A leucine on a helix of the target, an ASCH domain-containing protein from Micrococcales, stood out at the modelled site, where framework and CDR3 side chains of the starting nanobody (VHH) gathered around it.

Target sequence: MSPDVAPDAAAPADLTAAARLWRAYLDASGDPDGPWTVDRFAVTAAYATEIAAWVRTRGKRTTCDLVTSYLAGRGHVPEVGDRWVLVDGDGAPVHVLRTTHVRVGVLDDGDEAFALAEGDGSYDAWRAAHLDYLGELCVGRGEVFDPAATPVVLETFEVLASAPEQEPVPGQETGPGRVG

Starting nanobody: QVQLVESGGGLVQAGDSLRLSCAASGRTDGIELMAWFRQAPGKEREFVAAIFWKNGSTYYADSVRGRFTISKDNAKNTVNLRMNSLKSEDTAIYYCAALVNDEDDDEDDGYMRIYWGQGTQVTVSS

The two are predicted to dock like this:
Amino acid sequence: MSPDVAPDAAAPADLTAAARLWRAYLDASGDPDGPWTVDRFAVTAAYATEIAAWVRTRGKRTTCDLVTSYLAGRGHVPEVGDRWVLVDGDGAPVHVLRTTHVRVGVLDDGDEAFALAEGDGSYDAWRAAHLDYLGELCVGRGEVFDPAATPVVLETFEVLASAPEQEPVPGQETGPGRVG
Amino acid sequence: QVQLVESGGGLVQAGDSLRLSCAASGRTDGIELMAWFRQAPGKEREFVAAIFWKNGSTYYADSVRGRFTISKDNAKNTVNLRMNSLKSEDTAIYYCAALVNDEDDDEDDGYMRIYWGQGTQVTVSS
């Protein structure tokens, strides 16, 4: 029997489906082709799916992550103009996004407007969730998260395109043909 | 355009101290943060220490906290890493990095670039 990935771990990104969403975006928009990447907002499958849905349901337009996540190895800090495909916890592409603003600071530099645009519902909810999430990341890397000292990237983005939502099956075989 | 040049690496014995420097030149007005990373053979590059350029706040990896000190010299646009109580596991190429906010035009508000130095070798013999 194959070993299972832990039930709460996010699945690998479906790069074939992401490339199809990218091509659909280019075709619909007329925007020039260029470099793009794939990413998600969280590491657990349920949270990654929930947070990705906030782009549509809560108007999520900001995100925050550790500077060390970008600089380790050969990573890059997001730059204004970068385009990327957001995937959910199943690895399914959901949006094409463009970074529109980037600031390096600490978590406590996130003001109320930034926090509300993350979609958590309040500044306090946003701060608590990020203390938990970024704290766990730091432990895994031999760091200790400090909301007043740990360098983070505070990023704003816009939505360029969205994948079609999965519709309920209507009792016929006209399903979406999508992979998960 | 920022260039970073590291210096101060070398071969030392376990327990010794060493001081690395990284000099930034070019368009340095937008430096937000400078950092040291290191990469041992066959391993991924890992974070060592960072300093926010404006307020001097520092941040360290656990493996070096209490042994390493990052500091800056604003007059020389230089960041330093004093490494005390060196261990064989500190052997690596040490890289300086700078995160620079390029605000030289109106269309790129919040534009951020990473610059890396060439690296300097630190070898700690047991």

All structures and effects on binding described here were computed by a predictive model, and none was measured at the bench. Numbering ran sequentially along each chain, without an antibody scheme.

That leucine, target L71, was met by the binder's framework F37 and W116 and CDR3 L99 and I114. Binder L33, L99 and M112 converged on V104, in a target strand, while Y59 lay against the target loop carrying E143 and P151. Each mutant was made from, and compared with, the baseline, the best design so far.

D109Q, in CDR3, left predicted binding essentially unchanged and was not kept. The aspartate had only grazed target V80 and H101, and the glutamine only grazed T100, so the charge at this peripheral position seemed to matter little.

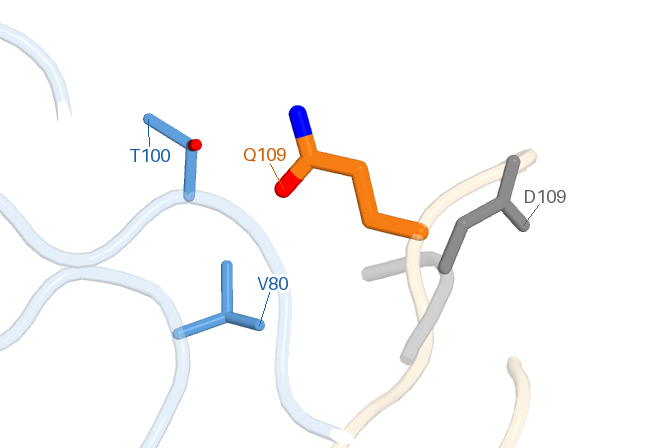
D109Q beside target V80 and T100, with the old side chain gray, the new one orange and target residues blue. Each close-up shows one of several predicted models, with close polar atoms joined by dashes; the text follows the consensus of the predictions, so the two can differ.

Pairing L33Y in CDR1 with Y59N in CDR2 gave a large predicted loss. L33 had rested on target V104 and P151, while Y59 had packed against E143, T150 and P151 and hydrogen-bonded to E143 and the V144 backbone. The mutant could not be placed reliably, and neither replacement could be blamed separately.

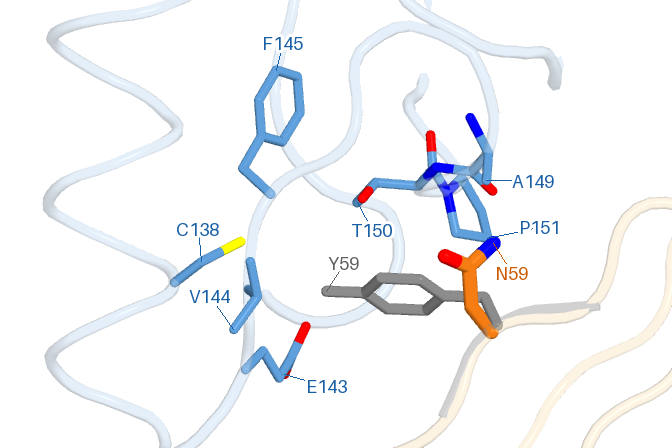
Y59N, laid onto the baseline pose, near target E143, V144, T150 and P151.

L33M alone made a much poorer predicted binder. No dependable pose emerged to show what became of the contacts with target V104 and P151. Methionine is also hydrophobic but is longer and unbranched, which suggested that shape mattered here.

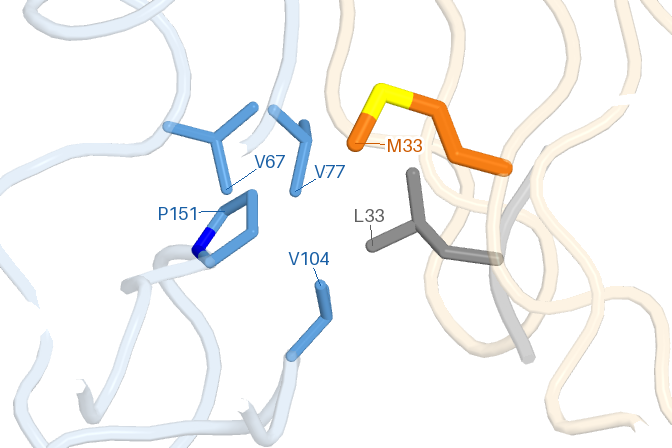
L33M among target V67, V77, V104 and P151.

M112L, in CDR3, was predicted to bind better and became the baseline. Methionine had touched target V77, V102 and V104, and leucine retained the two strand valines. Elsewhere, binder Y59 gained target A149 and binder D62 stopped packing against G142. A branched, less flexible side chain may have suited the valine surface, although the contacts alone did not explain the gain.

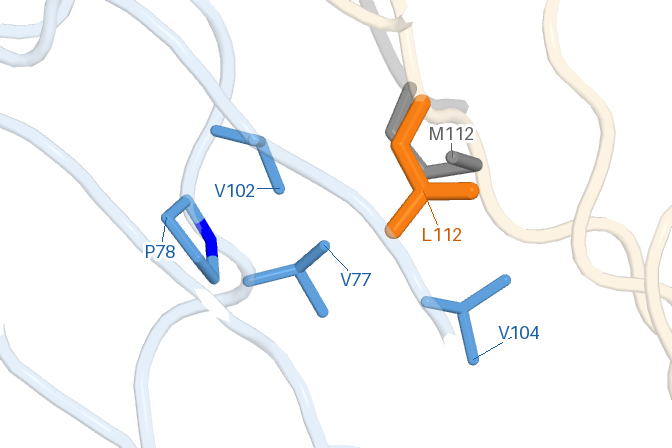
M112L with target V77, P78, V102 and V104.

With Y111K, next door in CDR3, predicted binding was about the same, and tyrosine stayed. Its ring lay on target V80 in the baseline, whereas lysine merely brushed E79, and binder L99 lost touch with L71. A positive charge near that glutamate produced no salt bridge.

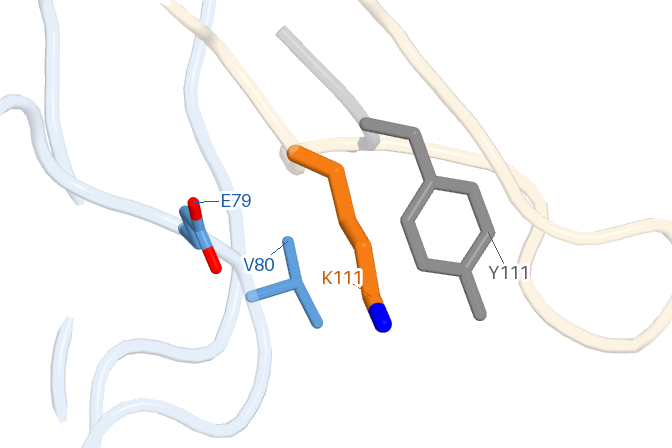
Y111K near target E79 and V80.

The CDR3 replacement G110L brought neither a predicted gain nor a loss and was set aside. Glycine and leucine both only skimmed target V80, so the added hydrophobic bulk apparently found little to cover.

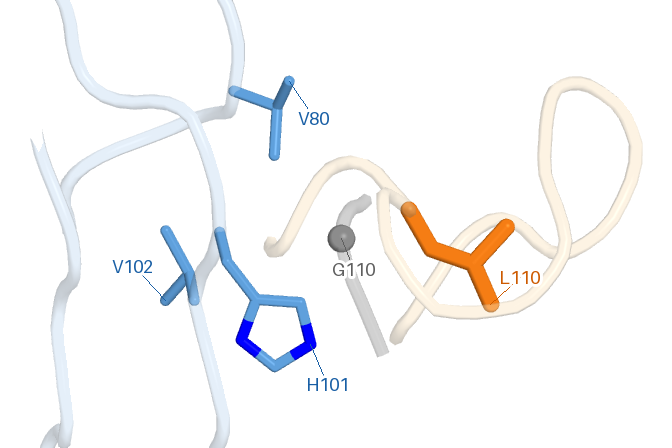
G110L beside target V80, H101 and V102.

Y59N by itself was predicted to diminish binding. Asparagine kept a hydrogen bond to target E143 and touched T68, but gave up the ring's packing along E143, A149, T150 and P151 and the hydrogen bonds to T150 and the V144 backbone. The binder shifted, breaking the backbone hydrogen bond between its D62 and target G142. A short polar group seemed unable to span this loop as tyrosine had.

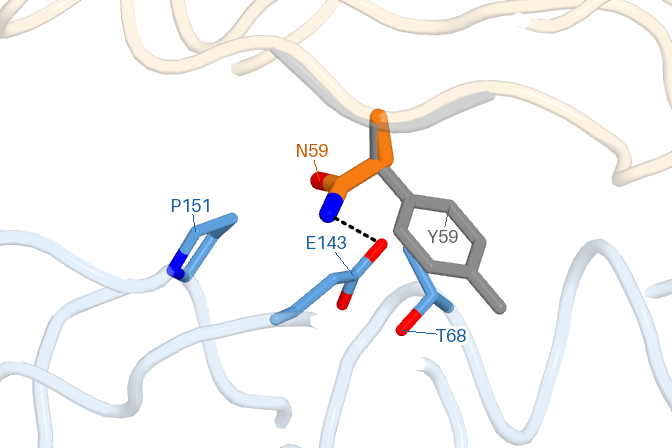
Y59N with target T68, E143 and P151, the old binder laid onto the new pose.

Predicted binding held steady with L33I, which was not carried forward. Leucine touched only target P151 in this baseline, while isoleucine also reached V67 and V104. Binder G110 gained a backbone hydrogen bond to target V80, but Y59 lost its bond to V144 and some CDR3 packing lapsed. Unlike methionine, another branched aliphatic residue appeared to be an even trade.

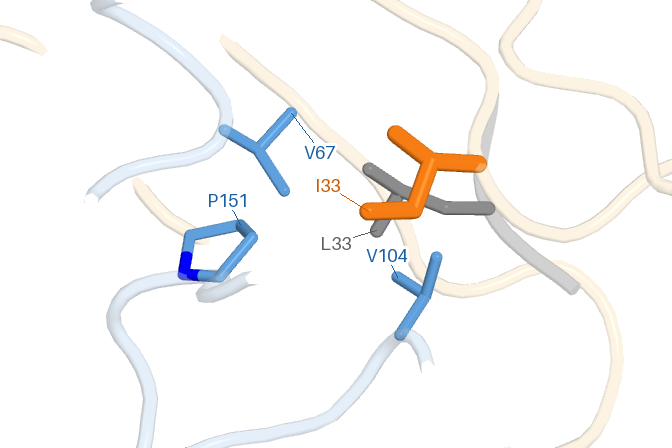
L33I among target V67, V104 and P151.

A97V, at the base of CDR3, produced a predicted gain and joined M112L in the baseline. Alanine had scarcely reached target L71, whereas valine packed against it, plausibly filling space beside the helix. Binder L99 lost its L71 contact, but D62 gained packing on target G142 and E143, and G110 formed a backbone hydrogen bond with V102.

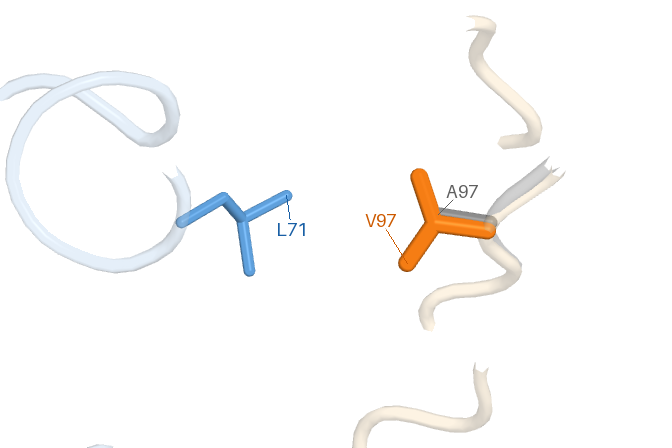
A97V beside target L71.

The mutant combining L33N and Y59F was predicted to bind far worse. Asparagine hardly met target V67, V104 or P151, the last of which leucine had covered. Phenylalanine kept T150 and P151 and added T68 but, lacking the hydroxyl, made no hydrogen bonds to E143 or V144. The pose moved, taking binder F47 from target T68 and E143 to L71 and A72. Either replacement, or both, could have been responsible.

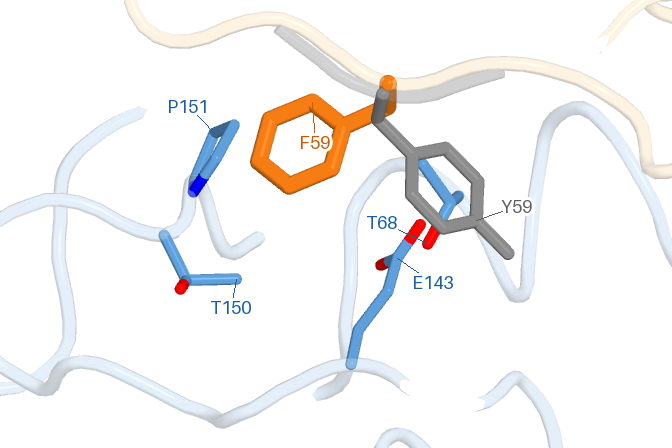
Y59F with target T68, E143, T150 and P151, the old binder laid onto the new pose.

L99W, in CDR3, sharply reduced predicted binding. Tryptophan retained leucine's contacts with target V67 and V104 and added L71 and V77. However, binder L33, F37 and F47 lost their contacts with target P151, T68 and E143, respectively. The bulky indole probably won its own contacts at the expense of the surrounding fit.

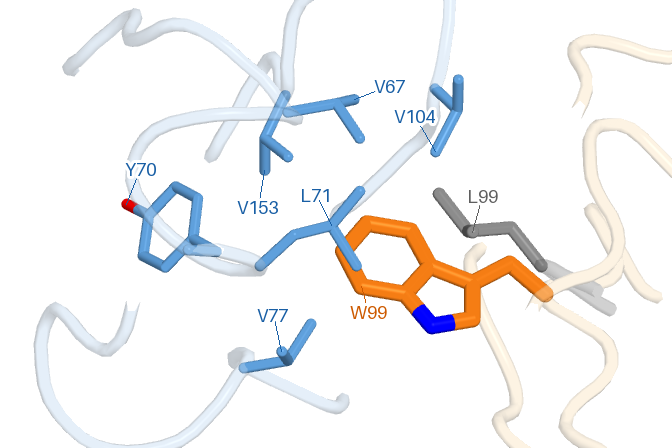
L99W among target V67, Y70, L71, V77 and V104.

A large predicted loss followed Y59T. Threonine touched only target T68, giving up tyrosine's packing and hydrogen bonds along the loop from E143 to P151. It has a hydroxyl too, but presumably on too short a side chain to reach the same partners.

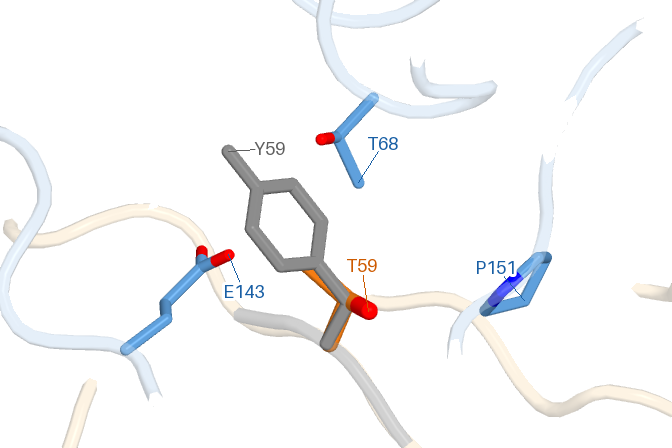
Y59T with target T68, E143 and P151, the old binder laid onto the new pose.

The I114L mutant, altered late in CDR3, was a poorer predicted binder. Both isomers lay against target L71, but leucine exchanged V77 for H76. Its different branching may have fitted less well, though so small a change in contacts did not settle the cause.

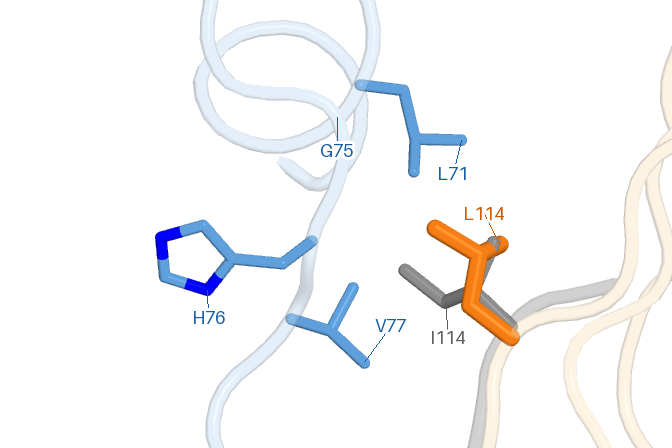
I114L near target L71, G75, H76 and V77.

L112S was predicted to diminish binding greatly. Serine hydrogen-bonded to the backbone of target V104 but lost leucine's packing on V102 and V104. The binder shifted, and its F37 and F47 came off target T68. A polar bond seemed a poor substitute for hydrophobic cover over these valines.

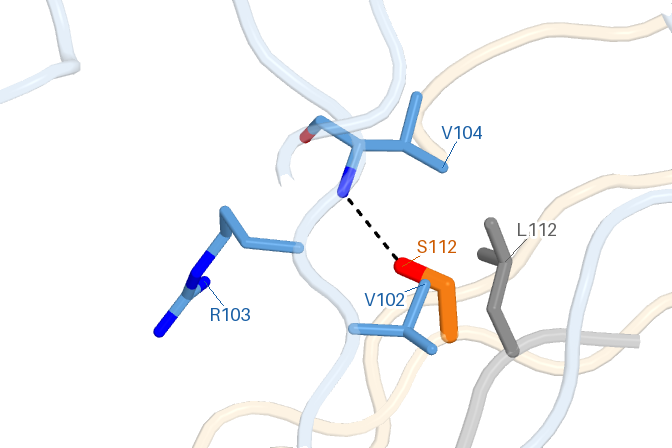
L112S against target V102, R103 and V104.

Together, the CDR3 replacements R113Y and I114A were predicted to boost binding, and both entered the baseline. Arginine's salt bridge with target E79 gave way to tyrosine packing on the same residue. Alanine only grazed L71 and V77, where isoleucine had packed, and binder L99 now contacted both. The smaller residue may have made room for L99, but neither replacement was tested alone.

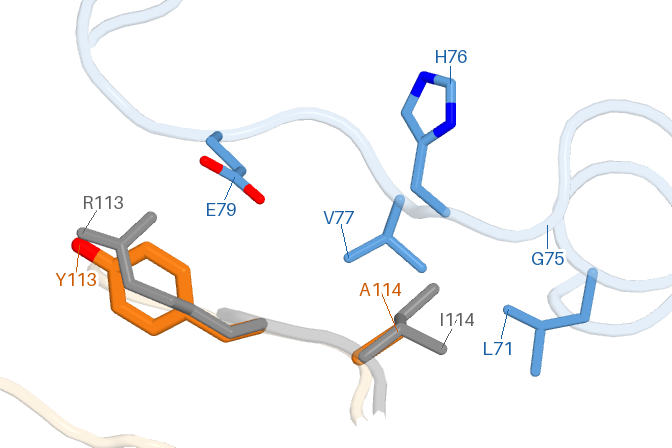
R113Y and I114A with target L71, G75, H76, V77 and E79.

A114E made no appreciable difference to predicted binding, so alanine remained. Where alanine had made little contact, glutamate packed against target H76 and V77 and hydrogen-bonded to H76 and the V77 backbone. Binder L99, L112 and Y113 lost contacts with target L71, V77 and E79, respectively, perhaps cancelling the benefit.

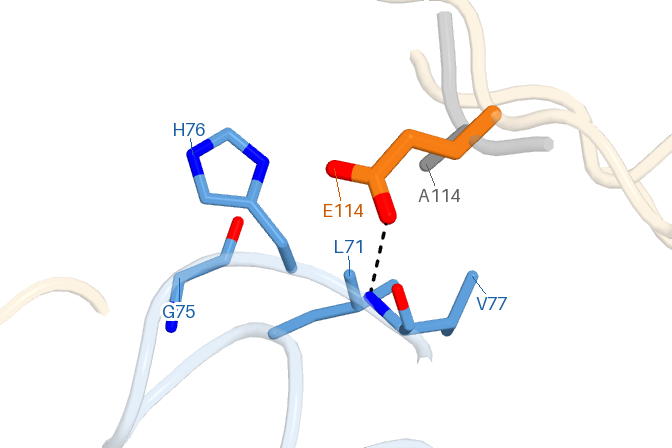
A114E beside target L71, G75, H76 and V77.

The best design overall carried A97V, M112L, R113Y and I114A. It was a far better predicted binder than the starting nanobody, with a confidently modelled interface.

Final nanobody: QVQLVESGGGLVQAGDSLRLSCAASGRTDGIELMAWFRQAPGKEREFVAAIFWKNGSTYYADSVRGRFTISKDNAKNTVNLRMNSLKSEDTAIYYCVALVNDEDDDEDDGYLYAYWGQGTQVTVSS

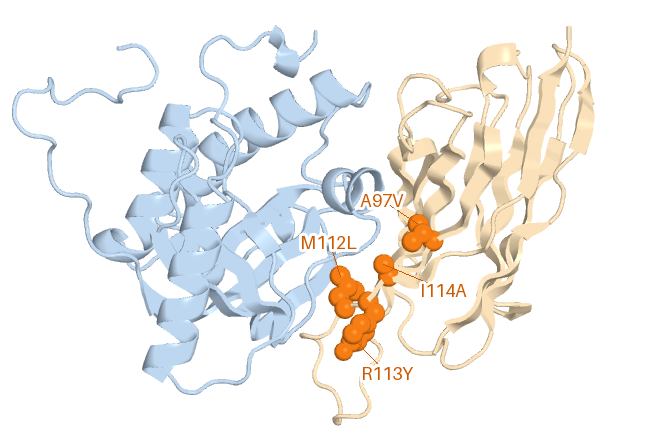
The whole final complex, with the target pale blue, the binder pale orange and side chains that differ from the start as orange spheres.

For this target, the predictions favored medium-sized, branched hydrophobic residues over the helix and strand. These were valine at binder position 97 against target L71, alongside framework F37 and W116, leucine at 99 between L71 and V104, leucine at 112 on V102 and V104, and leucine or isoleucine at 33 by P151. At binder position 59 they favored tyrosine, whose ring and hydroxyl together engaged the target's E143 loop. Tyrosine at 113 with alanine at 114 was favored as a pair, while positions 109 to 111 tolerated the replacements tried. The predictions argued against methionine at 33, short polar residues at 59, tryptophan at 99, serine at 112 and leucine at 114, and against judging a side chain by its new contacts without checking what the rest of the interface lost.